# Fitting a nanobody to a DUF7661 protein

The starting nanobody sits against a DUF7661 domain-containing protein from Gammaproteobacteria, engaging it with all three binding loops (CDRs) and some framework. Every structure and outcome here is a computational prediction, and real binding may differ.

Target: MKFDIFGKKILEVTRQGNEWQACYCGTGGVKRKAEDIRIPAGINEAELEDYIADIFHEWANAEHPHIIRLS

Starting binder: EVQLVESGGGLVQAGGSLRLSCVASGIILSKEIMAWYRQPPGNERDWVATIGSRPTQYADSVKGRFTVSRDNAKNTLYLQMNSLEPEDTATYYCWDLLNEIWGQGTLVTVSS

Numbering is sequential along each chain. CDR2 runs along the target's helical stretch at Asp54 to His57 and its loop at Asp36 to Arg38. CDR1 meets target Phe56 and Trp59, while CDR3 reaches target Lys8, Lys9, Arg32, Asp36 and Trp59. This design is the first running best, and each trial builds on the running best and is compared with it.

## Trial 1: R54H, W95Q, E100W

Problem: Binder Arg54 hydrogen-bonds to target Asp54 and His57, Trp95 bonds to target Asp36, and Glu100 pairs with target Lys9 and Arg32. What do R54H, W95Q and E100W do?

Solution: Predicted affinity falls sharply, and no reliable pose emerges. Losing the salt bridges may contribute, but the mutations cannot be separated.

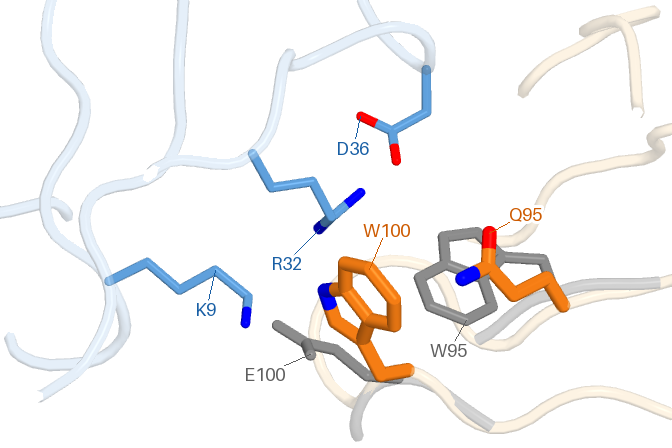
E100W and W95Q overlaid on the earlier pose, with old side chains gray, new ones orange, and target Lys9, Arg32 and Asp36 blue. Dashes in these pictures mark polar contacts in a single prediction; the discussion ignores those that don't recur across predictions.

## Trial 2: S30A, R54S, L97G

Problem: Binder Ser30 grazes target Glu58, Arg54 holds the helix, and Leu97 rests against target Tyr24, Asp36 and Trp59. How does shrinking all three play out?

Solution: The variant ranks far worse, and its placement is uncertain. Glycine could leave a cavity and loosen CDR3, while serine lacks arginine's reach.

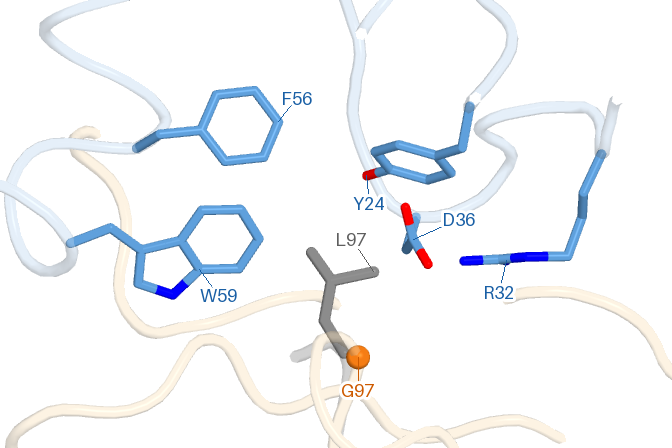
L97G overlaid near target Tyr24, Asp36 and Trp59.

## Trial 3: A35Y, Y58S, L98N

Problem: Binder Ala35 skims target Asp36, Tyr58's backbone bonds to target Arg38, and Leu98 lies against target Lys8 and Trp59. What follows from A35Y, Y58S and L98N?

Solution: The set is predicted to be strongly deleterious, with no dependable complex. Tyrosine may crowd the interface, and polar asparagine may suit the tryptophan ring poorly.

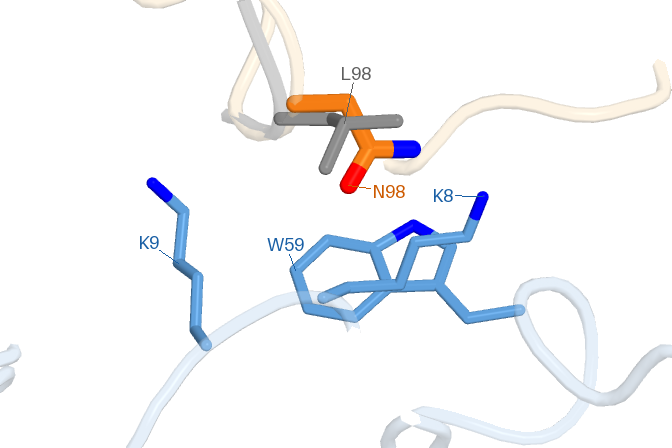
L98N overlaid beside target Lys8, Lys9 and Trp59.

## Trial 4: I33F, R54S, L98I

Problem: Binder Ile33 touches target Phe56 and shares target Trp59 with binder Leu98. What if I33F and L98I accompany R54S at the helix?

Solution: Predicted affinity drops steeply, leaving the pose unresolved. Phenylalanine could be too bulky, though either other mutation might be responsible.

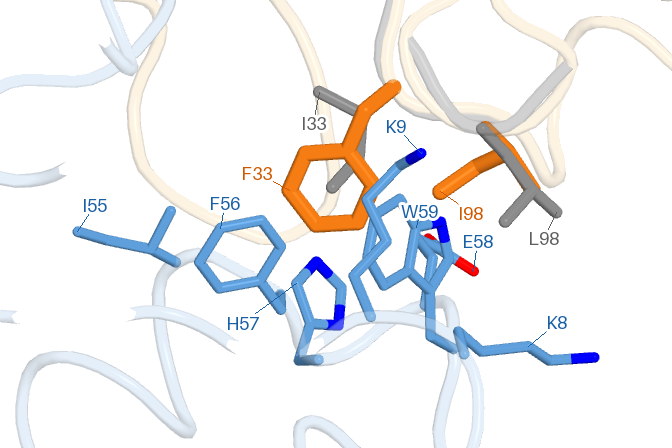
L98I and I33F overlaid near target Lys8, Phe56 and Trp59.

## Trial 5: T50Y, Q57Y, W95H

Problem: Binder Thr50 and Gln57 hydrogen-bond to the backbone of target Asp36 and Arg38, respectively, and Trp95 bonds to target Asp36. How do T50Y, Q57Y and W95H fare?

Solution: They rank much worse and yield no trustworthy pose. Bulky tyrosines may be unable to reproduce close bonds to the target's backbone.

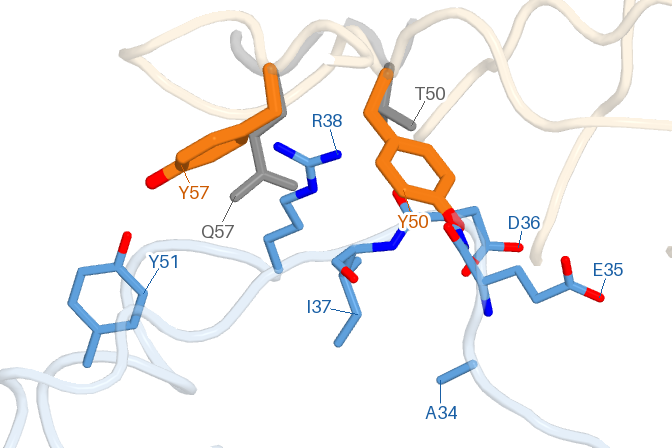
Q57Y and T50Y overlaid by target Asp36, Arg38 and Tyr51.

## Trial 6: L98A

Problem: Binder Leu98 spans target Lys8 and Trp59. What does L98A do alone?

Solution: Predicted affinity falls. Alanine keeps target Trp59 but misses Lys8, and the hydrogen bonds from binder Arg54 to target Asp54 and binder Trp95 to target Asp36 disappear. Leucine's bulk probably helps seat the wider interface.

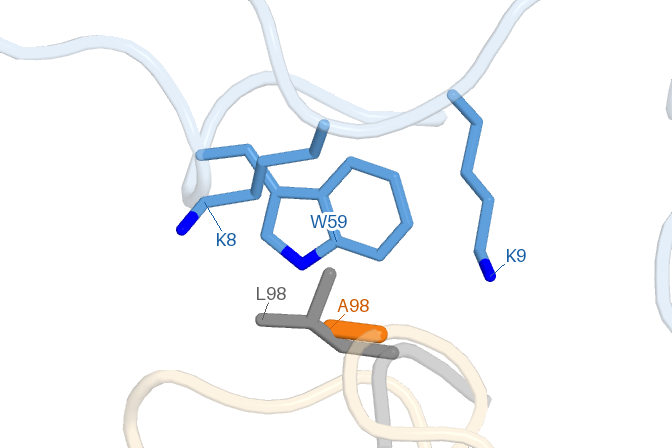
L98A beside target Lys8, Lys9 and Trp59.

## Trial 7: E32S, G52S, P55I

Problem: Binder Glu32 has no lasting contact, Gly52's backbone bonds to target His57, and Pro55 brushes target Tyr51. What comes of E32S, G52S and P55I?

Solution: The variant ranks better and becomes the running best. Binder Ile55 nestles against target Tyr51, Asp54 and Ile55. Binder Ser52 bonds to the backbone of target Ile55, and Ser53 gains bonds to target Glu58, although binder Arg54 loses its backbone bond. Fuller packing, new hydrogen bonds and less negative charge near an acidic helix could each help.

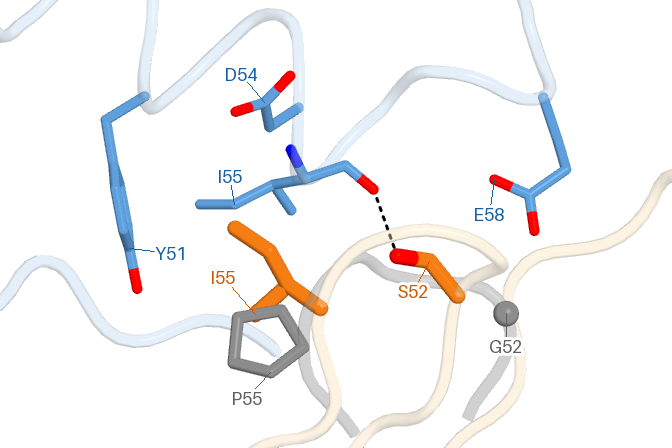
G52S and P55I against target Tyr51, Asp54, Ile55 and Glu58.

## Trial 8: S53T, L97I, L98I

Problem: Binder Ser53 bonds to target Glu58, Leu97 touches target Asp36, and Leu98 meets target Lys8, Lys9 and Trp59. What is the effect of S53T, L97I and L98I?

Solution: Together they are predicted to be highly deleterious. The contacts mostly persist and do not explain the drop. All three new side chains branch next to the backbone, which might strain the loops.

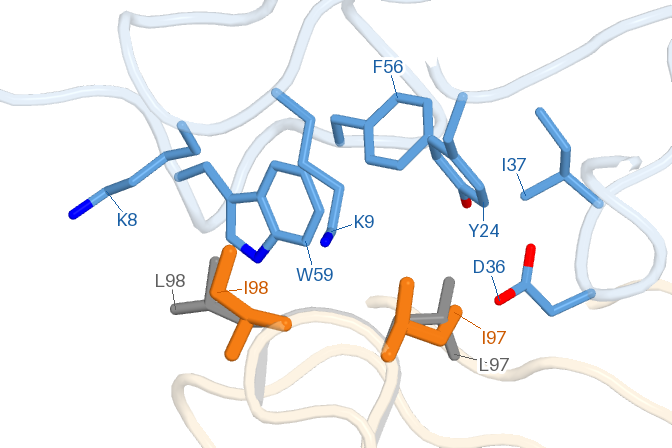
L97I and L98I near target Lys8, Lys9, Asp36 and Trp59.

## Trial 9: S32L, S52D, E100G

Problem: Binder Ser32 grazes target Glu58, Ser52 bonds to the helix backbone, and Glu100 bridges target Lys9 and Arg32. Where do S32L, S52D and E100G lead?

Solution: Predicted affinity plunges, with no convincing pose. Aspartate cannot donate serine's hydrogen bond and brings negative charge toward target Asp54, while glycine forfeits the salt bridges. Either could be costly.

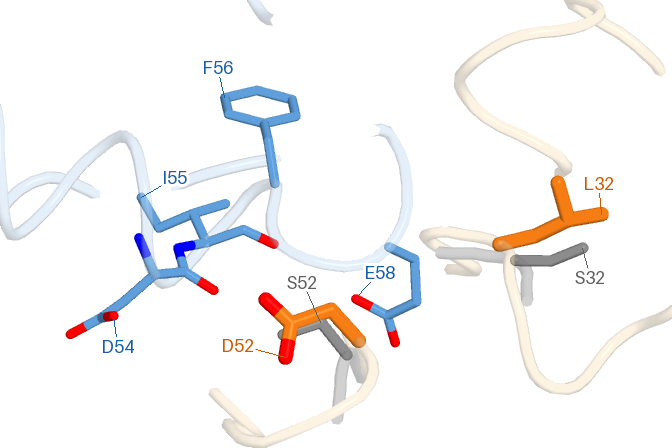
S52D and S32L overlaid near target Asp54, Ile55 and Glu58.

## Trial 10: K31H

Problem: Binder Lys31 lightly contacts target Glu58. Does K31H change anything?

Solution: It is predicted to be neutral and is not kept. Histidine makes the same glancing contact, suggesting a peripheral position.

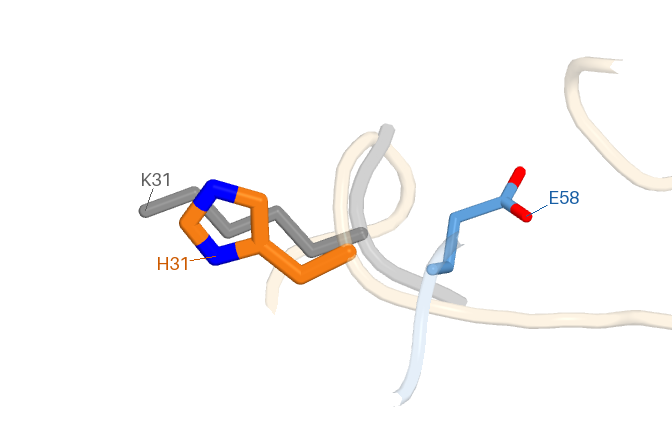
K31H beside target Glu58.

## Trial 11: I33V

Problem: Binder Ile33 sits against target Phe56, Glu58 and Trp59. What happens when I33V trims one carbon?

Solution: Predicted affinity rises, and I33V joins the running best. Valine retains both aromatic contacts. Binder Ser52 adds a bond to the backbone of target Asp54, and the backbone bond to target Lys9 passes from binder Leu98 to Leu97. Despite some lost contact with target Glu58, the smaller residue may let the loops settle more comfortably.

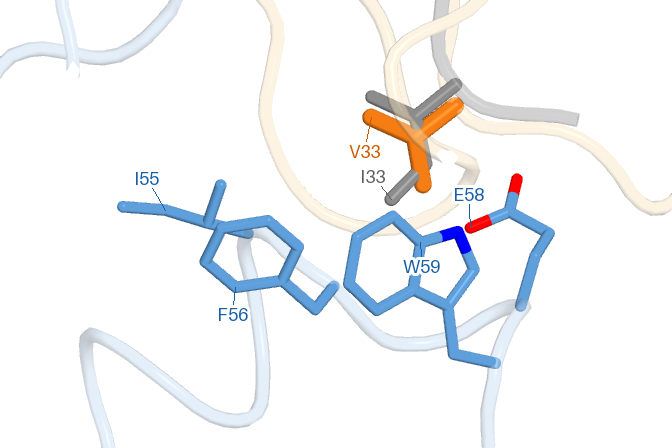
I33V by target Phe56, Glu58 and Trp59.

## Trial 12: S30N, S53K, R54G

Problem: Binder Ser30 and Ser53 face target Glu58, while Arg54 lies along target Asp54 and His57. How do S30N, S53K and R54G compare?

Solution: They rank far worse. Binder Lys53 reaches target His57 and Glu58, but Gly54 only skims the helix. Lysine's new contacts probably cannot make up for arginine's packing and hydrogen bond.

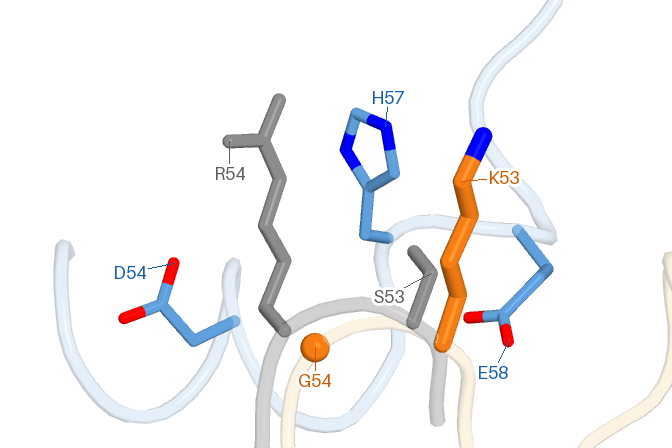
S53K and R54G near target Asp54, His57 and Glu58.

## Trial 13: S52H

Problem: Binder Ser52 bonds to the backbone of target Asp54 and Ile55. What does S52H do there?

Solution: This single mutation is predicted to be severely deleterious, and the binder has no well-defined placement. Glycine and serine both fit here, so the site is probably too tight for a ring.

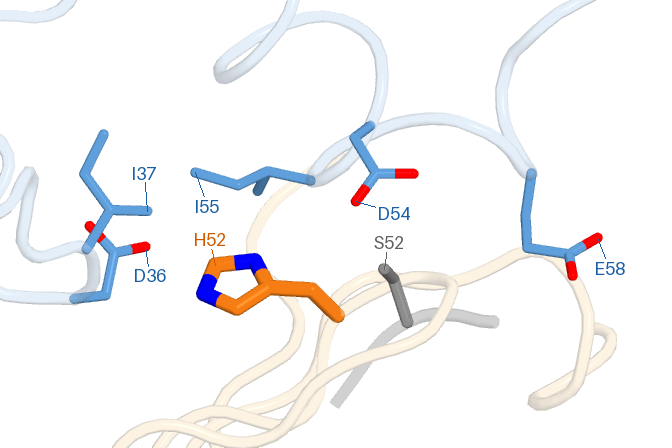
S52H overlaid among target Asp36, Asp54 and Ile55.

## Trial 14: S32D, S53A, Y58F

Problem: Binder Ser32 brushes target Glu58, Ser53's backbone bonds to that same residue, and Tyr58 grazes target Arg38. What about S32D, S53A and Y58F?

Solution: The variant ranks worse. Binder Asp32 bonds to target Trp59 and Ala53 keeps the backbone bond, but binder Phe58 has no steady contact and Leu97 loses target Lys9. Placing an acid near target Glu58 may outweigh the added bond.

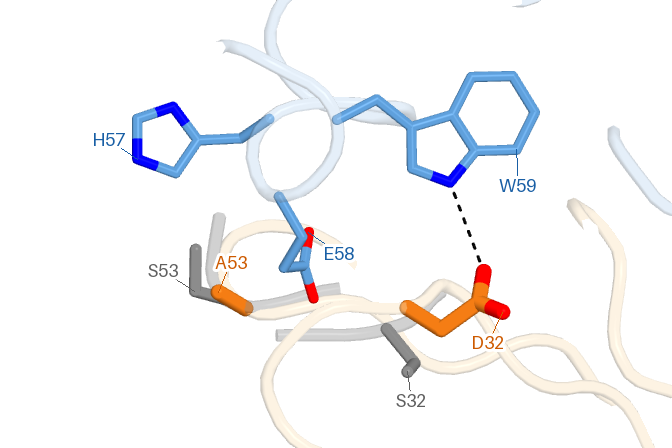
S53A and S32D by target His57, Glu58 and Trp59.

## Trial 15: L98R

Problem: Binder Leu98 leans on target Lys8 and Trp59. How does the longer, charged side chain of L98R fare?

Solution: Predicted affinity falls. Arginine touches both residues but puts positive charge beside target Lys8, so repulsion is a likely cause. Binder Leu97 also loses its bond to target Lys9.

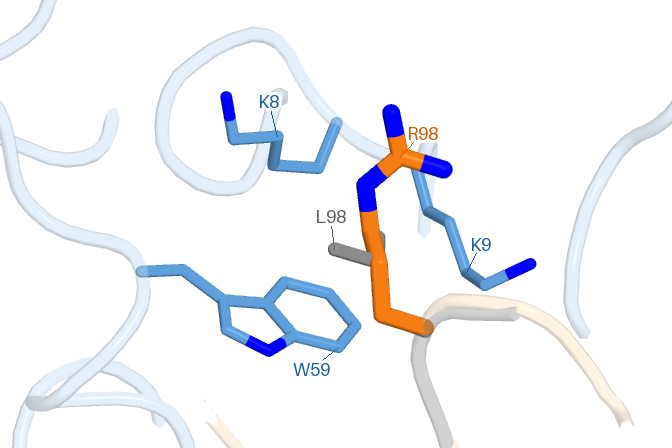
L98R beside target Lys8, Lys9 and Trp59.

## Trial 16: S30G, S32I, I55V

Problem: Binder Ser30 and Ser32 skim target Glu58, and binder Ile55 rests on target Tyr51 and Asp54. What do S30G, S32I and I55V bring?

Solution: The combination is predicted to be beneficial and becomes the running best. Binder Val55 keeps both partners and adds target Ile55, while binder Gly30 and Ile32 make only faint contacts. Valine may fit the helix more snugly, though its effect is not isolated.

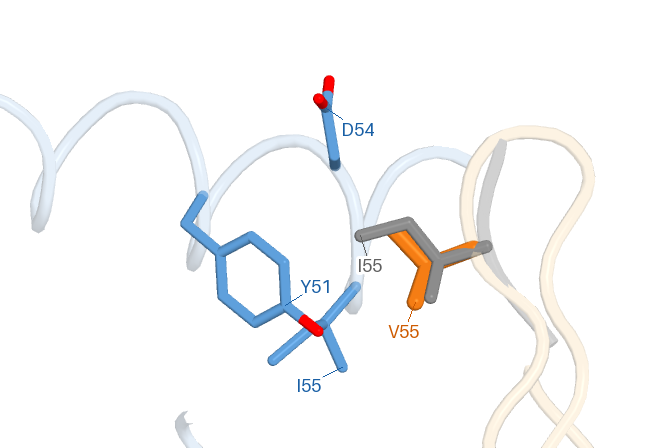
I55V against target Tyr51, Asp54 and Ile55.

## What this target wants from a binder

The overall best design comes from trial 16. It carries S30G, E32I, I33V, G52S and P55V relative to the start, ranks far better, and has a confidently predicted interface.

Final binder: EVQLVESGGGLVQAGGSLRLSCVASGIILGKIVMAWYRQPPGNERDWVATISSRVTQYADSVKGRFTVSRDNAKNTLYLQMNSLEPEDTATYYCWDLLNEIWGQGTLVTVSS

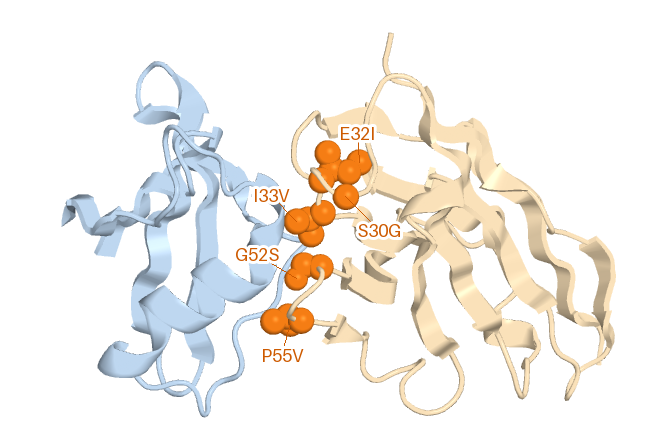
The final complex, with the target pale blue, the binder pale orange, and side chains that differ from the start as orange spheres.

Along the target's helix, the predictions favor a small hydrogen-bond donor at binder position 52 and compact hydrophobic residues at 33 and 55, facing target Phe56 and Tyr51, respectively. They also appear to favor binder Arg54, which ends up salt-bridged to target Asp54, although it is only ever replaced alongside other mutations.

At the target's loop, the favored design keeps hydrogen bonds from binder Thr50, Gln57 and Trp95. In CDR3, it retains Leu97 against target Asp36, a sizeable uncharged Leu98 against target Lys8 and Trp59, and acidic Glu100 paired with target Lys9 and Arg32.

The predictions most clearly disfavor bulk at binder position 52 and a tiny or positive side chain at 98. More tentatively, combined mutations argue against adding acids near target Asp54 and Glu58, placing large rings against the target's loop, and swapping the CDR3 leucines for isoleucines.